Variants of a minibinder against Hnt1

The target was adenosine 5'-monophosphoramidase Hnt1 from Schizosaccharomyces pombe.

Target sequence: MSCIFCKIVKGDIPCVKLAETALSLAFLDIAPTSKGHALVIPKEHAAKMHELSDESCADILPLVKKVTKAIGPENYNVLQNNGRIAHQFVDHVHFHIIPKPNEEYGLGVGWPSYPISPEEIKALGEEISSKIK

Starting binder sequence: SRELEEIRRLLERLRRAARRGASREDLMRLARELAELAKRVFSDEEAENAGSNYYMLRLIRQIEMAAERGDSRALEFYAEQFEQVFMSFYGQ

Predicted complex (target, then binder):
């Protein structure tokens, strides 16, 4: 199996590295949406976040925070996508740090509303919470 | 494949043109030829190498933008990055 982010972790494909821990790597996105757009990825290969070990998950957000502070954006998004319809195109967990300096650069906004009744949302909440172990 | 070999040849032509200081118009022509072919070859979301193909298409966009503004240094940088990924997944 070949994964471009695994090759970047191994050093087989170069990157502009920002930081590294025992479990995670941070580097600049080669095709940025805004200046300072960075990626933080686990060294462990998993396609989706819920398949990632707890140890790898726990290591990521502290590094995201450190890298974000170094980039220094006033406004920004932290985005992690799971699945192609959710705009994940590399099947290795990666967290985007995307500065939003103005309306032109950074992530666009377009959040449709989902219609749901009070009865349906209560039932959904009970169903989901009963599955959290 | 024939298309992969053509990509390799176009990339070499583009890199050579950039190093020789070719005109902005010549760089744009070559960059567009490469981009059109790469989009045809690398857009299959169900391909085994879909993730790397997507990454290469992002590099293609950077190549196009560099050519558009006449930035030969950026063009060489992104073309080199494209070649490294291309050869890593399609070189053998």
């Amino acid at each position: 199996m070949s994964c471009i982010f695994c090759k970047i972790v191994k050093g087989d494909i170069p990157c502009v590295k920002l930081a590294e821990t025992a479990l995670s790597l941070a580097f600049l996105d080669i095709a940025p949406t805004s200046k300072g757009h960075a990626l933080v990825i686990p060294k462990e290969h998993a396609a989706k976040m819920h398949e990632l070990s707890d140890e790898s998950c726990a290591d990521i957000l502290p590094l995201v925070k450190k890298v974000t502070k170094a980039i220094g954006p006033e406004n920004y998004n932290v985005l992690q996508n799971n699945g192609r319809i959710a705009h994940q195109f590399v099947d290795h967990v990666h967290f985007h740090i995307i500065p939003k300096p103005n309306e032109e650069y950074g992530l666009g906004v377009g959040w449709p509303s989902y219609p749901i009744s009070p009865e349906e949302i209560k039932a959904l909440g009970e169903e989901i919470s009963s599955k959290i172990k | 494949s024939r298309e992969l070999e053509e990509i390799r040849r176009l990339l070499e032509r583009l890199r050579r043109a950039a190093r020789r200081g070719a005109s902005r118009e010549d760089l744009m022509r070559l960059a567009r030829e490469l981009a059109e072919l790469a989009k045809r070859v690398f857009s299959d979301e169900e391909a085994e190498n879909a993730g790397s193909n997507y990454y290469m298409l992002r590099l293609i966009r950077q190549i196009e933008m560099a050519a558009e503004r006449g930035d030969s240094r950026a063009l060489e940088f992104y073309a080199e990055q494209f070649e490294q990924v291309f050869m890593s997944f399609y070189g053998q």

Nothing was measured: all structures and outcomes are computed predictions.

1. The binder's tyrosine 55 was changed to methionine, tyrosine 78 to isoleucine and serine 88 to aspartate. Tyr55 had covered target Ile4, Phe5 and Ile30, Tyr78 had touched Ile30, and Ser88 had hydrogen-bonded to Lys7. The model indicated severely impaired binding, and the parent sequence stood. Met55 reached only Ile4, Ile78 lost contact and Asp88 lacked the hydrogen bond. Uncovering the hydrophobic patch probably contributed.

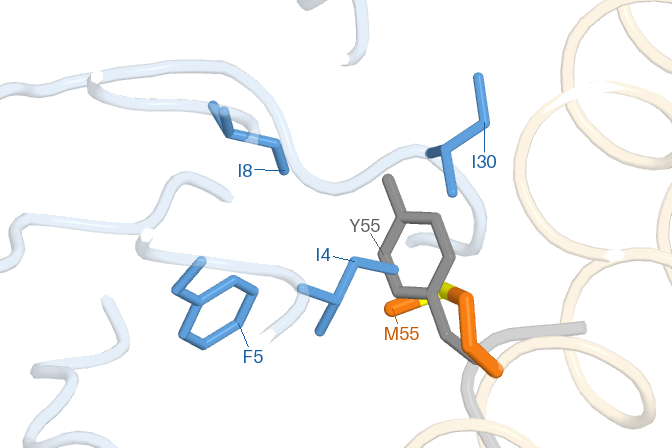
Tyrosine 55 (gray) to methionine (orange), with target Ile4, Phe5, Ile8 and Ile30 (blue). In every panel, a dashed line is a polar contact in that particular model; only those that persist from model to model count as bonds in the text.

2. In helix 3, arginine 58 and leucine 59, which lay against target Ala31 and Ile30 respectively, were both changed to tryptophan. Predicted binding was greatly impaired, and the swaps were dropped. The binder could not be placed reliably; perhaps two indole rings needed too much room.

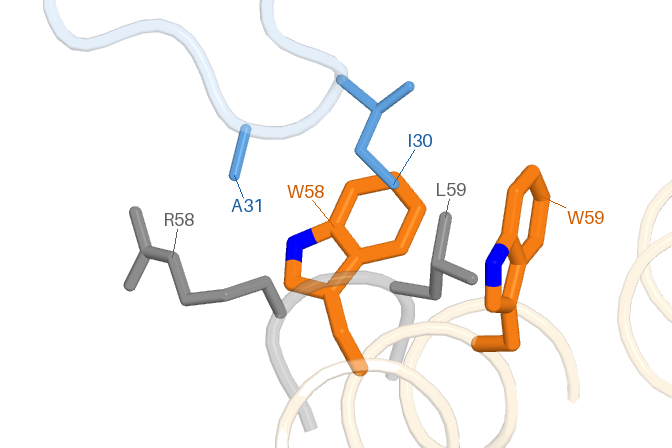
Arginine 58 and leucine 59 to tryptophan, with target Ile30 and Ala31.

3. Glycine 51 went to phenylalanine, arginine 58 to isoleucine and phenylalanine 89 to aspartate. Gly51 had grazed target Phe89 and Val90, Arg58 had met Ala31, and the binder's own Phe89 had covered target Ser2, Ile4 and Lys7. With these swaps, the design became a far weaker binder in the model and was discarded. No dependable complex emerged, but crowding at 51 or charge beside Ile4 could have been responsible.

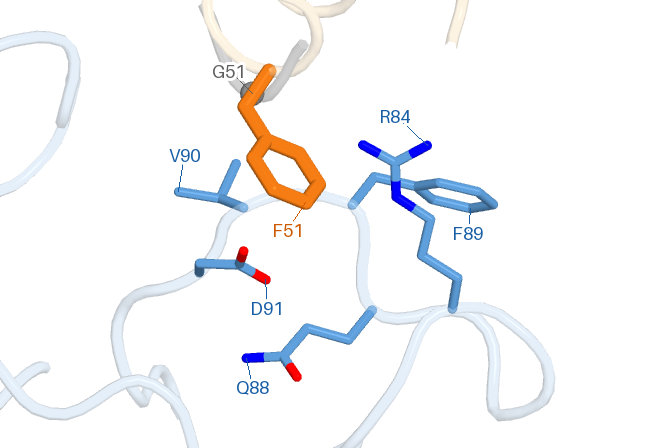
Glycine 51 to phenylalanine, with target Arg84, Phe89 and Val90.

4. Tyrosine 54, resting on target Phe89, was changed to isoleucine, and glutamine 62, against target Ala31, to tryptophan. Predicted affinity fell steeply, and the parent sequence remained. Ile54 still touched Phe89, while Trp62 reached Pro32 and hydrogen-bonded to the Ile30 backbone. However, binder Phe77 and Tyr78 left Ile30, and Arg58 lost its hydrogen bond to Ala31, suggesting that the new contacts came at the expense of overall fit.

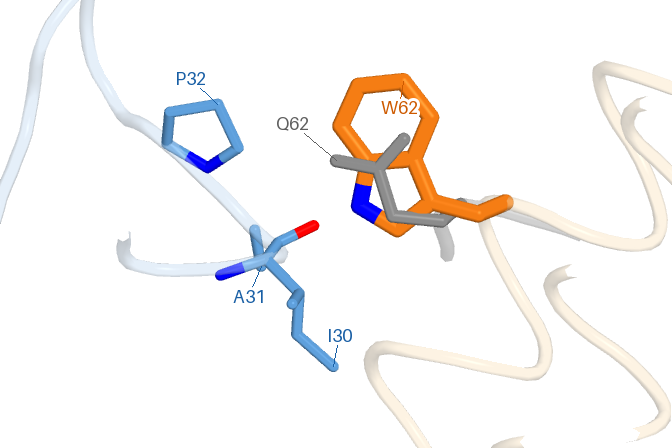
Glutamine 62 to tryptophan, with target Ile30, Ala31 and Pro32.

5. Arginine 58 to lysine and leucine 59 to alanine altered the pair facing target Ala31 and Ile30. The model returned essentially unaltered binding, and neither swap was kept. Lys58 touched Ala31 without a hydrogen bond, and Ala59 fell short of Ile30, which binder Gln81 now met. The hydrogen bond and the leucine contact both appeared dispensable.

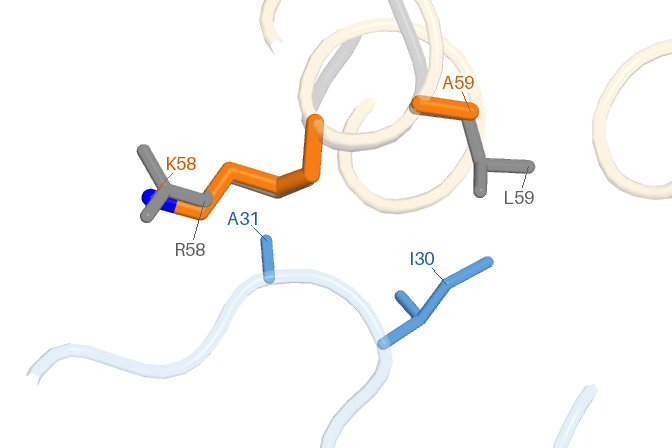
Arginine 58 to lysine and leucine 59 to alanine, with target Ile30 and Ala31.

6. Glutamate 5, outside the interface in helix 1, went to arginine, and serine 52, skimming target Ile4 from helix 3, to alanine. Predicted binding improved, and this variant became the parent sequence. The contacts were unchanged and offered no explanation. Alanine favors helices and may have steadied helix 3, but neither swap was tried alone.

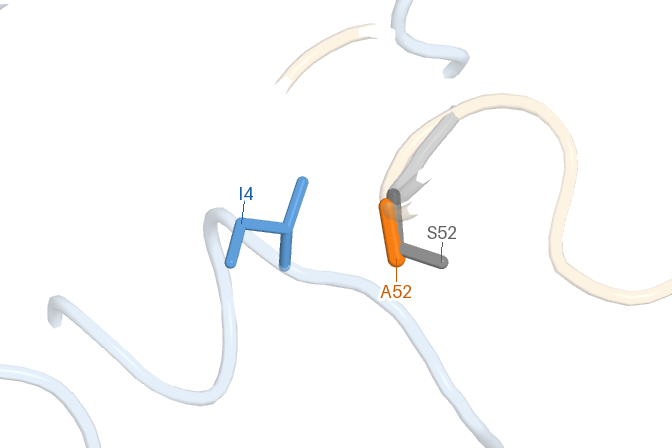
Serine 52 to alanine, with target Ile4.

7. In helix 4, phenylalanine 86 was changed to histidine and serine 88 to glutamate. Only Ser88 had engaged the target, at Lys7 and Ile13. Once both were introduced, the binder was predicted to be neither tighter nor weaker, and the parent sequence stood. Glu88 formed a salt bridge with Lys7 but approached target Asp12, so attraction and repulsion may have cancelled.

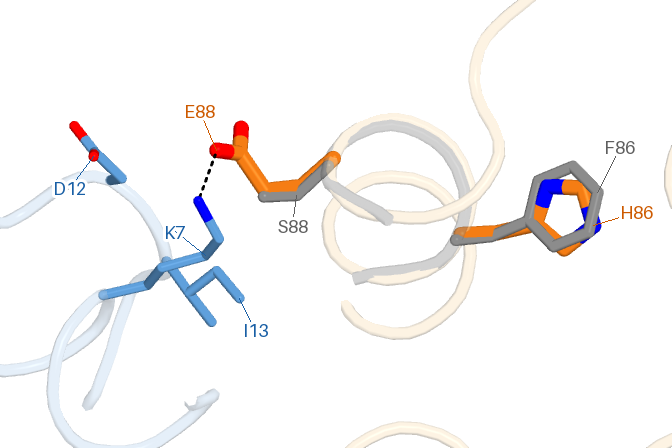
Serine 88 to glutamate and phenylalanine 86 to histidine, with target Lys7, Asp12 and Ile13.

8. Arginine 58 went to leucine and glutamine 84 to alanine. In the parent sequence, Arg58 had made a salt bridge with target Asp29 and a hydrogen bond to Ala31, while Gln84 had touched Pro14. Computed affinity rose, and both swaps were carried forward. Leu58 and Ala84 still lay against Ala31 and Pro14. These nonpolar partners may have preferred side chains that shed water cheaply, although the two effects were not separated.

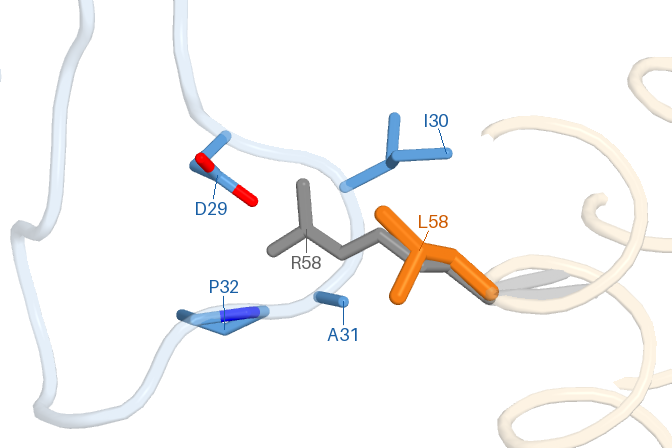
Arginine 58 to leucine, with target Asp29, Ile30, Ala31 and Pro32.

9. Loop residues glutamate 45 and glutamate 46 were changed to proline and aspartate respectively, and arginine 61 to glutamine. Only Glu45 had touched the target, at Arg84. Modelled binding was about the same, and the swaps were set aside. Arg84 gained a hydrogen bond to the Pro45 backbone and a salt bridge with Asp46; competition from water may have limited their value.

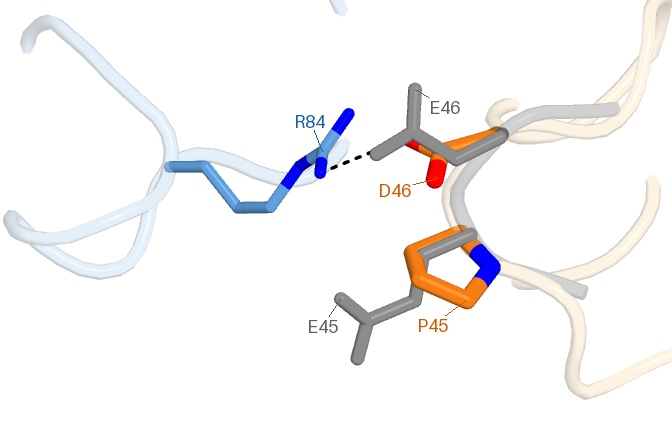
Glutamate 45 to proline and glutamate 46 to aspartate, with target Arg84.

10. Tyrosine 55, spanning target Ile4, Phe5 and Ile30, went to isoleucine, and phenylalanine 77, brushing target Val16, to valine. Predicted binding was impaired, and the variant was dropped. Ile55 kept Ile4 and reached Val90 but lost Phe5 and Ile30, while Val77 made no lasting contact. Methionine had lost the same partners, suggesting that the patch needed a broad ring.

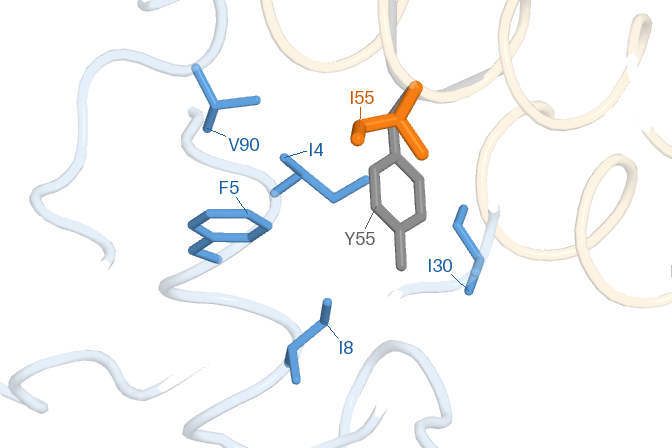
Tyrosine 55 to isoleucine, with target Ile4, Phe5, Ile30 and Val90.

11. Glutamate 45 was changed to tryptophan, glutamine 81 to aspartate and valine 85 to tryptophan. Glu45 had met target Arg84, Gln81 had grazed Pro14, and Val85 had sat against Ile4 and Ile13. With these in place, the binder was predicted to be far weaker, and the parent sequence remained. Its placement was uncertain; bulk at 85 or charge near a nonpolar surface at 81 were plausible causes.

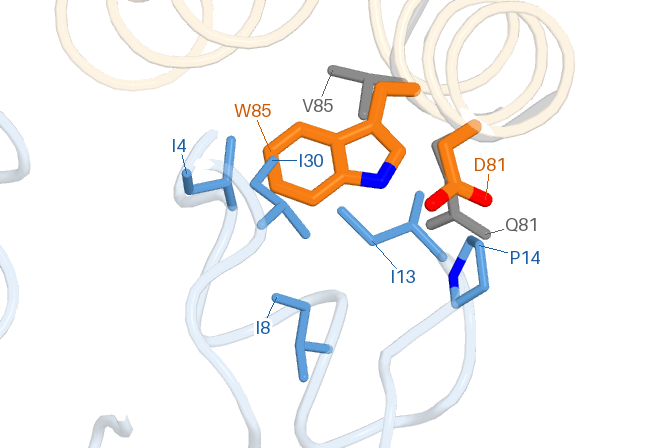
Valine 85 to tryptophan and glutamine 81 to aspartate, with target Ile4, Ile13, Pro14 and Ile30.

12. Aspartate 44 and alanine 84 each went to asparagine, and methionine 87 to glutamate. Ala84 alone had contacted the target, at Pro14. Predicted affinity stayed level, and the parent sequence was retained. Asn84 kept that contact and the others stayed clear, suggesting that these positions tolerated polar side chains.

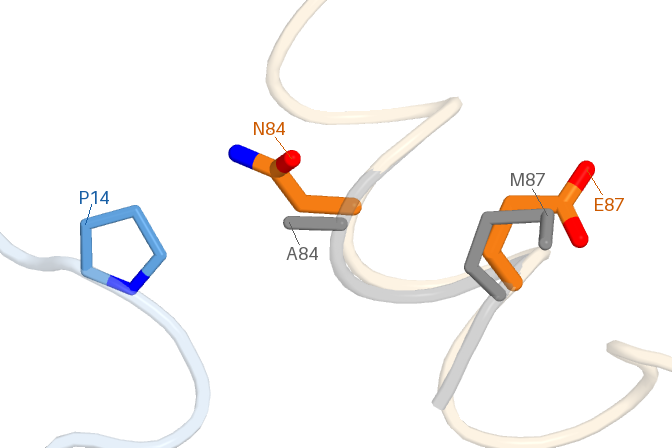
Alanine 84 to asparagine and methionine 87 to glutamate, with target Pro14.

13. Tyrosine 54, on target Phe89, was changed to isoleucine, and glutamine 81 and valine 85, beside target Pro14 and Ile13 respectively, to tyrosine. The model showed greatly impaired binding, and none was kept. Both new rings reached target Ile30, but binder Tyr55 left Phe5 and hydrogen-bonded to Asp29. Crowding may have displaced it, though Ile54, shared with trial 4, was also suspect.

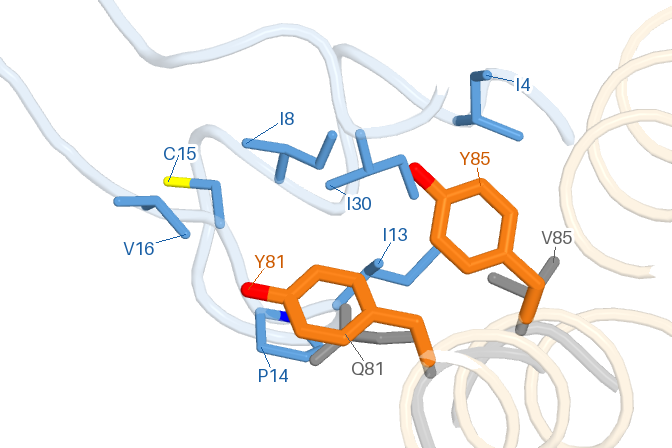
Valine 85 and glutamine 81 to tyrosine, with target Ile4, Ile13, Pro14, Cys15 and Ile30.

14. Glutamate 45 went to proline, arginine 61 to glutamine and glutamine 81 to methionine. Glu45 had touched target Arg84, Arg61 had lacked a partner, and Gln81 had skimmed Pro14. Predicted binding improved slightly, and all three were kept. Pro45 stayed on Arg84 and Met81 lay against Ile30, whose backbone lost a hydrogen bond from binder Gln62. Because the first two swaps had brought no gain alongside Asp46 in trial 9, flexible, nonpolar methionine was the likeliest contributor, although it was never tried alone.

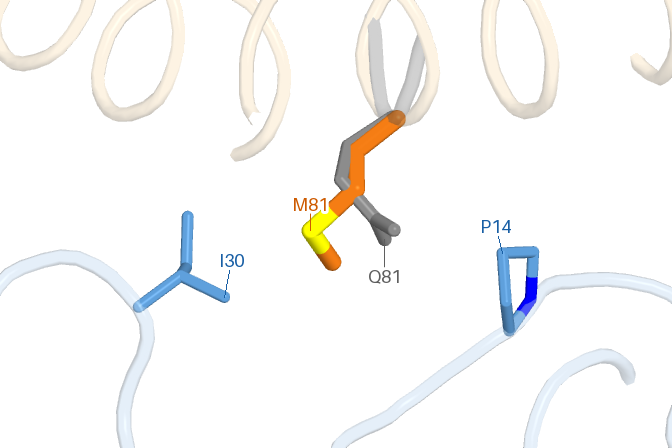
Glutamine 81 to methionine, with target Pro14 and Ile30.

The best design combined the swaps of trials 6, 8 and 14 and was predicted to bind far better than the starting sequence.

Final binder sequence: SRELREIRRLLERLRRAARRGASREDLMRLARELAELAKRVFSDPEAENAGANYYMLLLIQQIEMAAERGDSRALEFYAEMFEAVFMSFYGQ

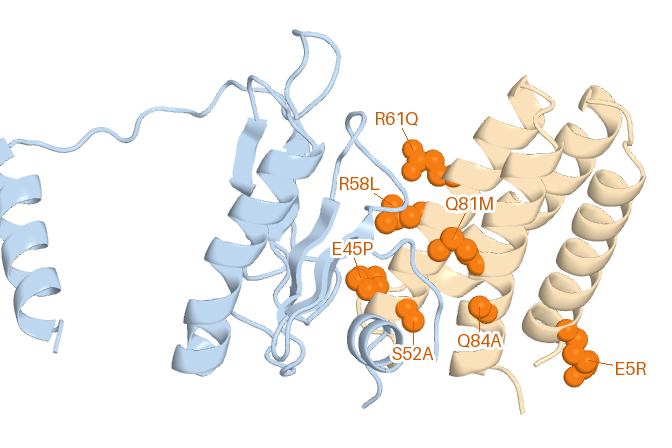
The final complex, with the target pale blue, the binder pale orange and side chains differing from the start as orange spheres.

Overall, the predictions favored nonpolar coverage of target Ile4, Phe5, Ile13, Ile30 and Ala31 by binder helices 3 and 4. The preferred design had tyrosine at 55, leucine at 58, methionine at 81, compact valine at 85 and phenylalanine at 89, with Tyr54 resting on the target's Phe89. It also carried Ala52 and Arg5, whose joint benefit had no evident source at the interface. Position 59 accepted alanine, 84 took small or polar residues, and 88 could meet target Lys7 with serine or glutamate.

The predictions disfavored combinations that removed the ring at 54, 55 or 89, or put large aromatics at 51, 58, 59, 62, 81 or 85, although individual costs were not isolated. Variants with added salt bridges showed no predicted gain, whereas closely fitting nonpolar side chains appeared to suit this surface.